Scientist: The site on the RelE toxin of Pseudidiomarina woesei, from the RelE/RelB toxin-antitoxin system, offers a strand edge flanked by helices bearing both greasy and charged side chains. A binder has to replace the water around all of these. What chemistry does that best?

The target sequence is: MTFVETSLFTRQMNECSTDDELRMLQIELIANPEKGAVIPGAGGLRKVRMGIGNSGKSGGARVINYFAQPEYIYLLFVYLKSKKINLSAKEKSILTTLVAQLKGDMK

The starting minibinder, 86 residues long, is: MTEEARRRVRVRLRSGEVLDFDVRFRRRRGIWSFEARAPDGTRAEGFALDADDADEALEAAAERIGRSARIASGDREVQVFYRRAR

Computed backbone of the complex, before any changes:
């Protein structure tokens, strides 16, 4: 399983989470690459929860990812639930455009 | 138009061990991608979404490489060195 990060994801992870928390998410995604909820109308993007420290049941982060079968997971965006409810229209557009390009490359 | 570039990024671990990553950059439809590989098999792949050229993409790649090196080594911090083309 190959994890590919956007520069948005890399910066956001450095700001909101630890390498250990990311590693735990990677282990979960290796075991179940389709984990999380599909985001409607986003070309197959998924939203998955990532634990952050000892934040409890209402805390944590949301990771936007795309599983490109069979062995690529693209880590596109991450945000703290306490600071953001949903992706903005601009953010969704940028990520959707990137996913469309990735799908074209795979064909 | 497709652009390509190659750069090197050096990582020094807390043990003193040095990992020299060979980094390949490609720009397609305005988006820079990169693939980095060290001789020990450590890899880092990503996109530099806000980069205008390979040197800006290198900054993003260095951050991504640092994460891969920390995860692979277990070090909490590593030193990352790189040189821009200009």
């Amino acid at each position: 399983m190959t994890f590919v990060e956007t520069s948005l994801f890399t910066r956001q992870m450095n700001e909101c989470s630890t390498d250990d928390e990311l590693r735990m998410l990677q282990i979960e995604l290796i075991a179940n690459p389709e984990k999380g909820a599909v985001i409607p109308g986003a070309g197959g993007l998924r939203k998955v929860r990532m634990g952050i420290g000892n934040s409890g049941k209402s805390g944590g982060a949301r990771v936007i990812n795309y599983f490109a079968q069979p062995e690529y997971i693209y880590l596109l965006f991450v945000y703290l639930k306490s600071k953001k409810i949903n992706l903005s229209a601009k953010e969704k557009s940028i990520l959707t455009t990137l996913v469309a390009q990735l799908k074209g490359d795979m064909k | 138009m497709t652009e390509e570039a190659r750069r090197r990024v050096r990582v020094r671990l807390r043990s003193g061990e040095v990992l020299d990553f060979d980094v390949r950059f490609r720009r397609r439809r305005g988006i820079w991608s990169f693939e980095a590989r060290a001789p020990d098999g450590t890899r880092a792949e990503g996109f530099a979404l806000d980069a205008d050229d390979a040197d800006e993409a290198l900054e993003a790649a260095a951050e991504r490489i640092g994460r891969s090196a920390r995860i692979a080594s277990g070090d909490r911090e590593v030193q990352v060195f790189y040189r821009r083309a200009r």

Colleague: Every structure and outcome here is computed rather than measured, with each effect drawn from a comparison of predicted interfaces. In the starting model, the binder's fourth strand pairs with the target backbone at E5 and S7, while its loops and first helix reach to either side.

Scientist: The first design carries R29E and R70Q. In a binder loop, R29 rests on target Q101, and in the helix, R70 forms a salt bridge with target D19. Would this variant outcompete the starting design?

Colleague: No, it is predicted to lose by a wide margin. No reliable bound arrangement emerges. Giving up the salt bridge may contribute, but the two mutations cannot be separated.

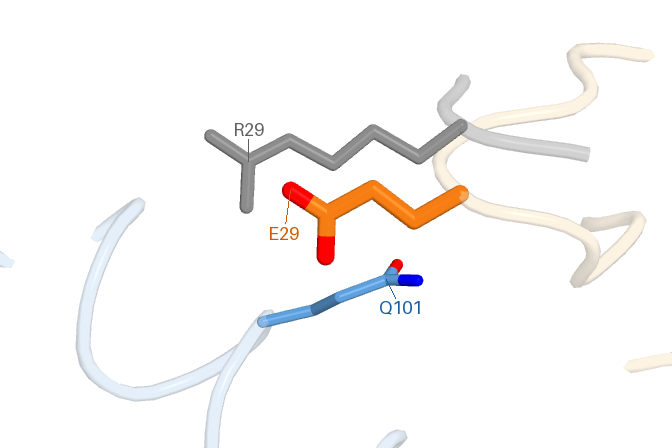
R29E is shown beside target Q101, with the old side chain gray, the new one orange and the target blue. Throughout, dashed lines are the polar contacts of just the one model drawn; the discussion ignores those that don't recur across predictions.

Scientist: Take E45R and D50M, again from the start. On the pairing strand, E45 touches target T2 and V4 and bonds to the E5 backbone. Loop residue D50 forms a salt bridge with target R11. Is this a favourable change?

Colleague: Yes, it is predicted to be favourable, and it becomes the current lead. R45 keeps the backbone pairing and the contact with target V4. M50 lies against target K90 and I94, while binder L49 gains target I94 and L95. Nonpolar packing on that helix may be worth more than the exposed salt bridge.

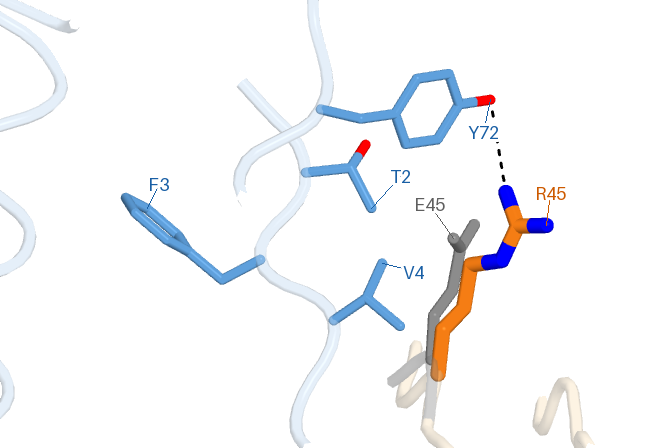
E45R is shown with target T2, F3, V4 and Y72.

Scientist: In that lead, I31 on the third strand touches target I94, T97 and L98, and helix residue I71 touches target D19. Do I31L and I71E leave affinity intact?

Colleague: No, predicted affinity drops sharply, and the binder has no dependable placement. Glutamate could be repelled by target D19, and leucine's different branching could fit poorly.

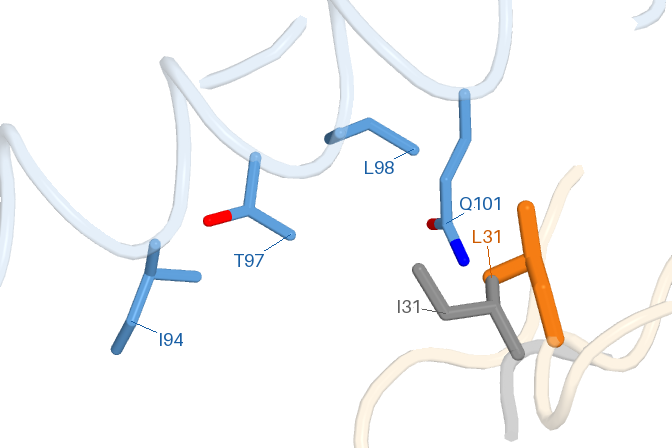
I31L is shown with target I94, T97, L98 and Q101.

Scientist: Consider R45V and L49N. R45 sits on target V4, while loop residue L49 contacts target T6, I94 and L95 and makes a backbone hydrogen bond to S7. Is binding lower or higher?

Colleague: Much lower in the prediction, with no convincing complex. A polar asparagine probably suits that greasy patch badly, though valine may share the blame.

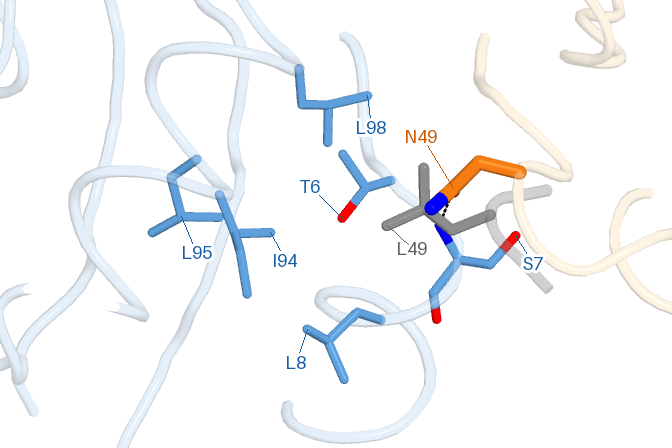
L49N is shown among target T6, S7, L8, I94, L95 and L98.

Scientist: Now take R45L and R67Q. R45 lies on target V4. Helix residue R67 forms salt bridges with target E5 and D19, hydrogen bonds to T10 and N14, and touches L22. Does this variant bind less well than the current lead?

Colleague: No, it is predicted to bind far better, so both mutations carry forward. L45 keeps target V4 and the strand pairing. Q67 hydrogen bonds to target E5 and touches L22, while binder R70 gains target N14 and binder I71 gains target L22. Leucine plausibly suits the nonpolar valine, and the smaller glutamine may let its neighbours settle in, offsetting the lost salt bridges.

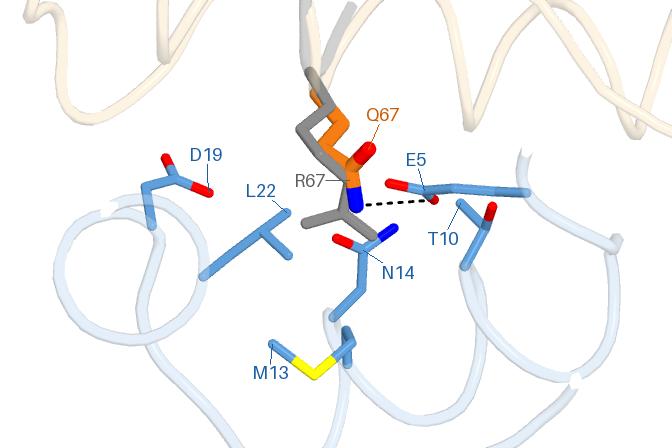
R67Q is shown with target E5, T10, M13, N14, D19 and L22.

Scientist: In this lead's loops, R29 meets target Q101 and M50 meets target K90, E91 and I94. Would a design with R29M and M50I outcompete it?

Colleague: No, it is expected to lose heavily, and its position on the target is uncertain. Branched isoleucine may lack methionine's reach, or the arginine may matter more than its modest contact suggests.

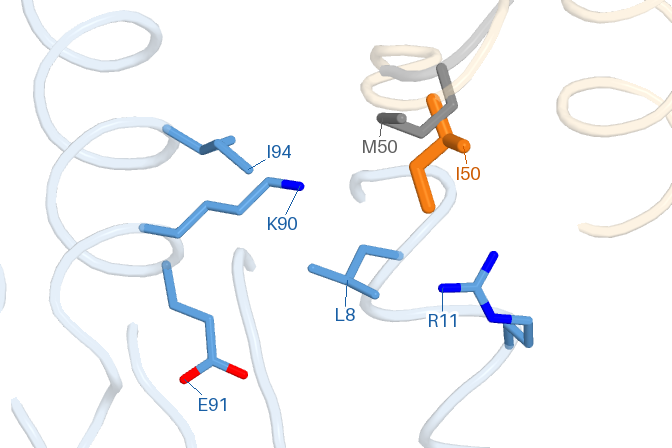
M50I is shown with target L8, R11, K90, E91 and I94.

Scientist: What about R29Y with R64W? R29 leans on target Q101. Helix residue R64 forms a salt bridge with target E5 and a hydrogen bond to the F3 backbone. Is the change favourable?

Colleague: No, it is computed to be strongly unfavourable, without a trustworthy bound structure. Tryptophan cannot replace the salt bridge, which is one plausible cause, but R29 is also gone again.

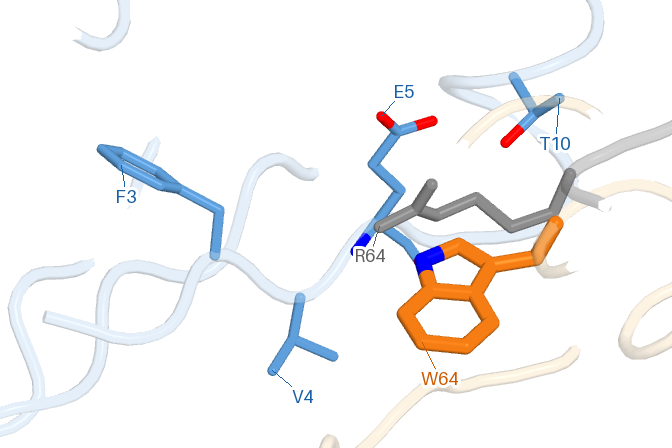
R64W is shown with target F3, V4, E5 and T10.

Scientist: L45 covers target V4, and L49 fits against target T6, L8 and I94. Does affinity stay intact with L45V and L49M?

Colleague: No, modelled affinity falls steeply. The backbone bonds survive and V45 touches target T2 and V4, but M49 trades target L8 and I94 for L98. Binder I31 and F47 both lose target L98, suggesting that methionine disturbs its neighbours' packing.

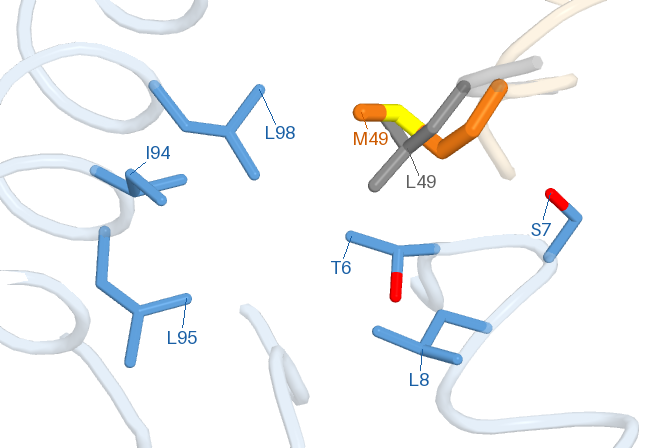
L49M is shown among target T6, S7, L8, I94, L95 and L98.

Scientist: Take F47L and I71L. Strand residue F47 pairs with the target backbone at E5 and S7 and contacts V4, Y74 and L98. I71 touches target D19 and L22. Is binding lower or higher?

Colleague: Neither, it is predicted to be essentially the same, and the current lead stays. L47 keeps the pairing and reaches target T6, Y74, L98 and L102, while L71 keeps target D19 but loses L22. An aromatic ring seems dispensable at binder position 47.

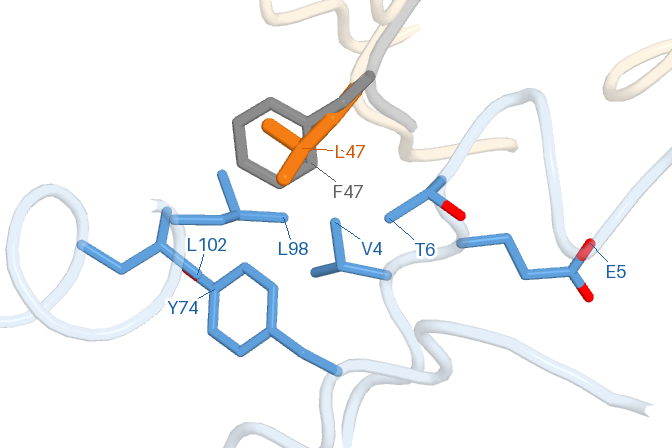
F47L is shown with target V4, E5, T6, Y74, L98 and L102.

Scientist: M50D and Q67R restore two starting residues. M50 lies along target K90, E91 and I94, and Q67 engages target E5 and L22. Does this design bind less well than the current lead?

Colleague: Yes, less well by prediction. D50 only grazes the target. R67 recovers its salt bridges, but binder R70 loses target N14 and binder I71 loses target L22. This suggests that the earlier gains do not come from position 45 alone, and that extra salt bridges need not help.

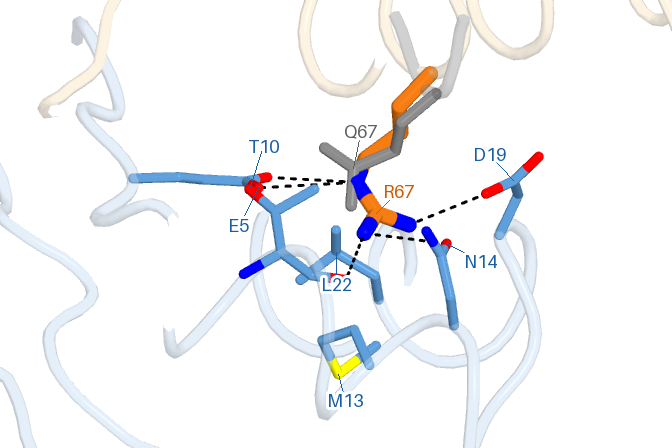
Q67R is shown with target E5, T10, M13, N14, D19 and L22.

Scientist: F47 sits against target V4, Y74 and L98, and I71 against target D19 and L22. Would a variant with F47Y and I71F outcompete the current lead?

Colleague: No, it is predicted to fall far behind, with no well-defined complex. Since leucines are tolerated at both positions, a buried hydroxyl at 47 or a bulky ring at 71 may be the trouble.

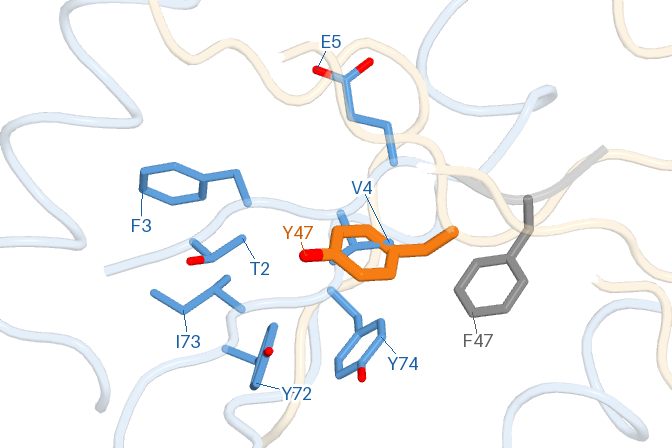
F47Y is overlaid on the earlier design's pose, near target V4, E5, Y72 and Y74.

Scientist: L45F and F47M both lie on the pairing strand, where L45 touches target V4 and F47 touches target V4, Y74 and L98. Are they favourable for binding?

Colleague: No, the prediction is unfavourable. F45 adds target T2 and M47 keeps the same partners, but binder I31 loses target T97 and binder M50 loses target E91. These small shifts do not clearly explain the decline.

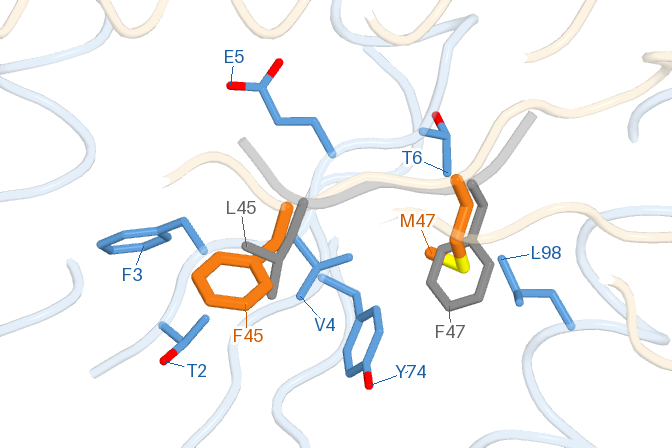
F47M and L45F are shown with target T2, V4, E5, Y74 and L98.

Scientist: Loop residue A48 only brushes target S7, and helix residue E63 has marginal contact with target T10, R11 and N14. Do A48G and E63K leave affinity intact?

Colleague: No, expected affinity drops greatly, and no credible placement is found. The old contacts do not explain this. Glycine might loosen the loop between binder F47 and L49, or lysine might repel target R11.

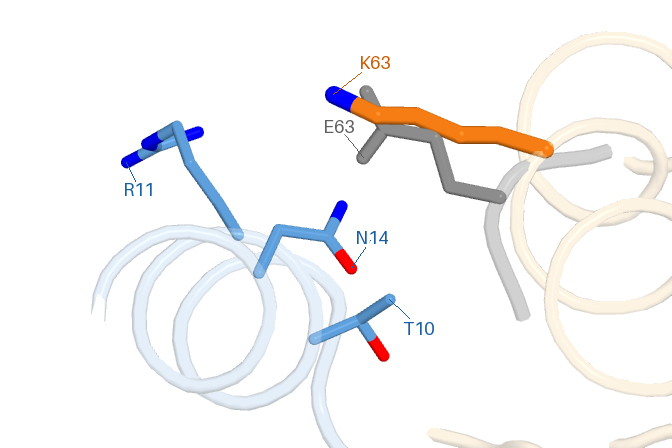
E63K is shown with target T10, R11 and N14.

Scientist: In the binder helix, R64 bonds to target E5 and the F3 backbone, while Q67 bonds to target E5 and touches L22. Is binding lower or higher after R64F and Q67H?

Colleague: Far lower, as modelled. F64 merely rests on target E5, and H67 on target T10. Both positions lose their polar bonds, probably leaving the target's carboxylate covered but poorly satisfied.

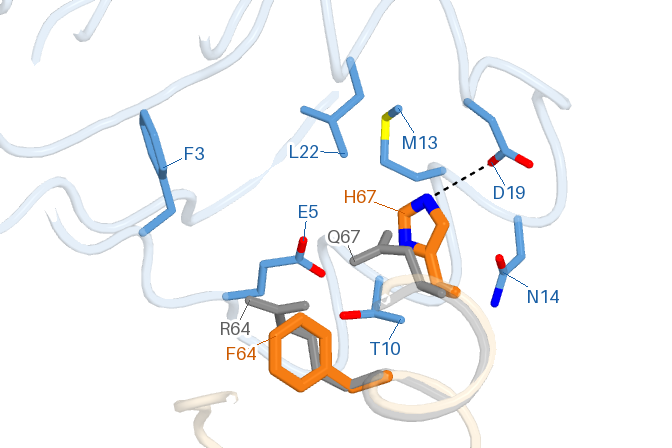
Q67H and R64F are shown with target F3, E5, T10 and L22.

Scientist: Suppose F47L comes with E63L. F47 contacts target V4, Y74 and L98, while E63 skims target T10, R11 and N14. Does this variant bind less well than the current lead?

Colleague: No, it is predicted to bind about as well, so the lead is unchanged. L47 meets target V4, T6, Y74 and L102, and L63 settles on target T10 and R11. Binder I31 and L49 lose some helix contacts, perhaps cancelling any gain.

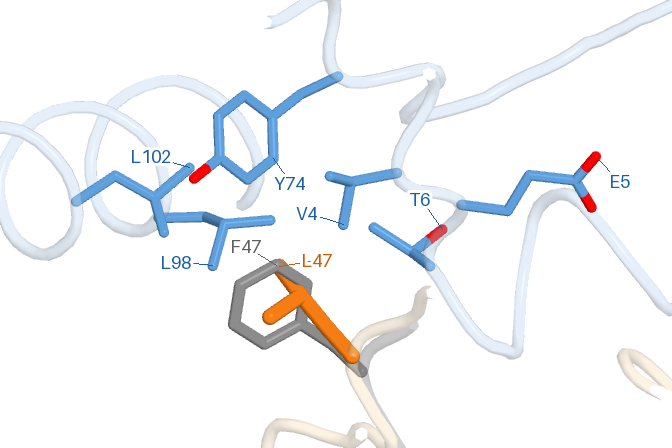
F47L is shown among target V4, E5, T6, Y74, L98 and L102.

Scientist: Consider F47M with L49K. F47 covers target V4, Y74 and L98, and L49 covers target T6, L8 and I94. Would this design outcompete the current lead?

Colleague: No, it is expected to lose badly, and its binding geometry is unresolved. M47 still allows a modelled complex when paired with F45, so lysine's charge in a nonpolar patch is the likelier cause.

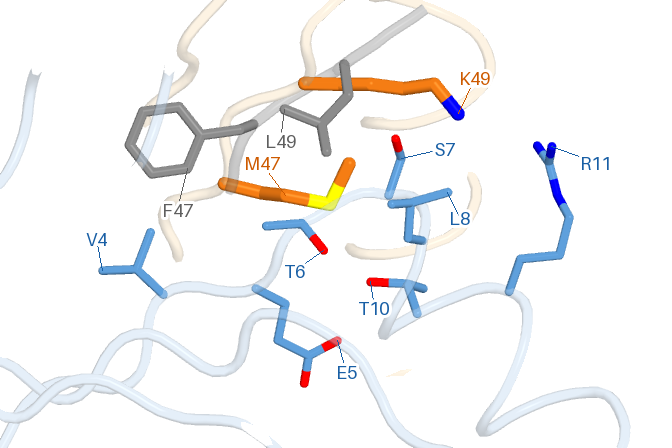
F47M and L49K are overlaid on the earlier design's pose, near target V4, E5, T6, S7 and L8.

Scientist: With L45 on target V4 and L49 against target T6, L8 and I94, is L45R plus L49Y a favourable change?

Colleague: No, it is predicted to be highly unfavourable, with no reliable complex. An earlier lead accommodates R45, so suspicion falls mainly on tyrosine, which may be too large for leucine's space.

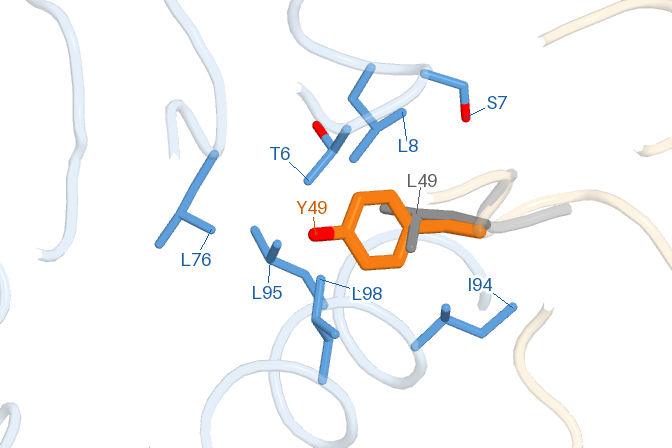
L49Y is overlaid on the earlier design's pose, near target T6, L8, L76, I94, L95 and L98.

Scientist: Which design is best overall?

Colleague: The one that differs from the start by E45L, D50M and R67Q. It is predicted to bind far better than the starting design, and its interface is modelled with confidence.

Its sequence is: MTEEARRRVRVRLRSGEVLDFDVRFRRRRGIWSFEARAPDGTRALGFALMADDADEALEAAAERIGQSARIASGDREVQVFYRRAR

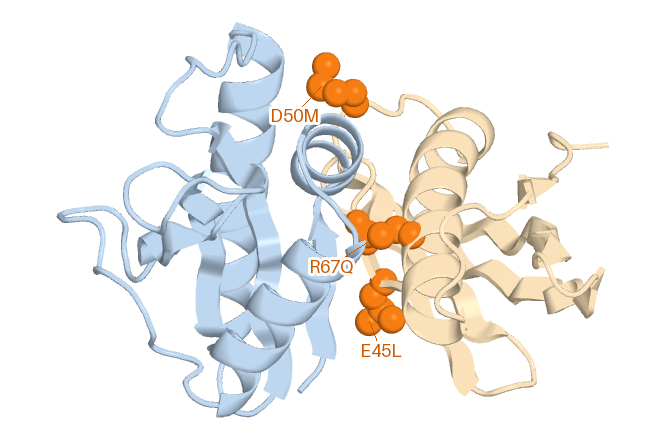
The whole final complex is shown with the target pale blue, the binder pale orange and the side chains of E45L, D50M and R67Q as orange spheres.

Scientist: What does this target want from a binder?

Colleague: The predictions favour a strand that pairs with the target backbone at E5 and S7, surrounded by well-fitted nonpolar side chains. On the binder, that means leucine at 45, phenylalanine or leucine at 47, and I31, L49 and M50 against the target helix around I94. On the polar side, they favour binder R64 and a neutral Q67 bonding to target E5, with binder R70 serving target N14 and D19, and an aliphatic residue at 71. Binder R28 and R29 reach target D105 and Q101.

Because the mutations come in pairs, blame on any single one is an inference. Still, every design that replaces binder R29, L49 or R64 is predicted to bind far worse. The predictions also argue against charged or polar side chains in the greasy patch, aromatic replacements for the partners of target E5, and an acid facing target D19.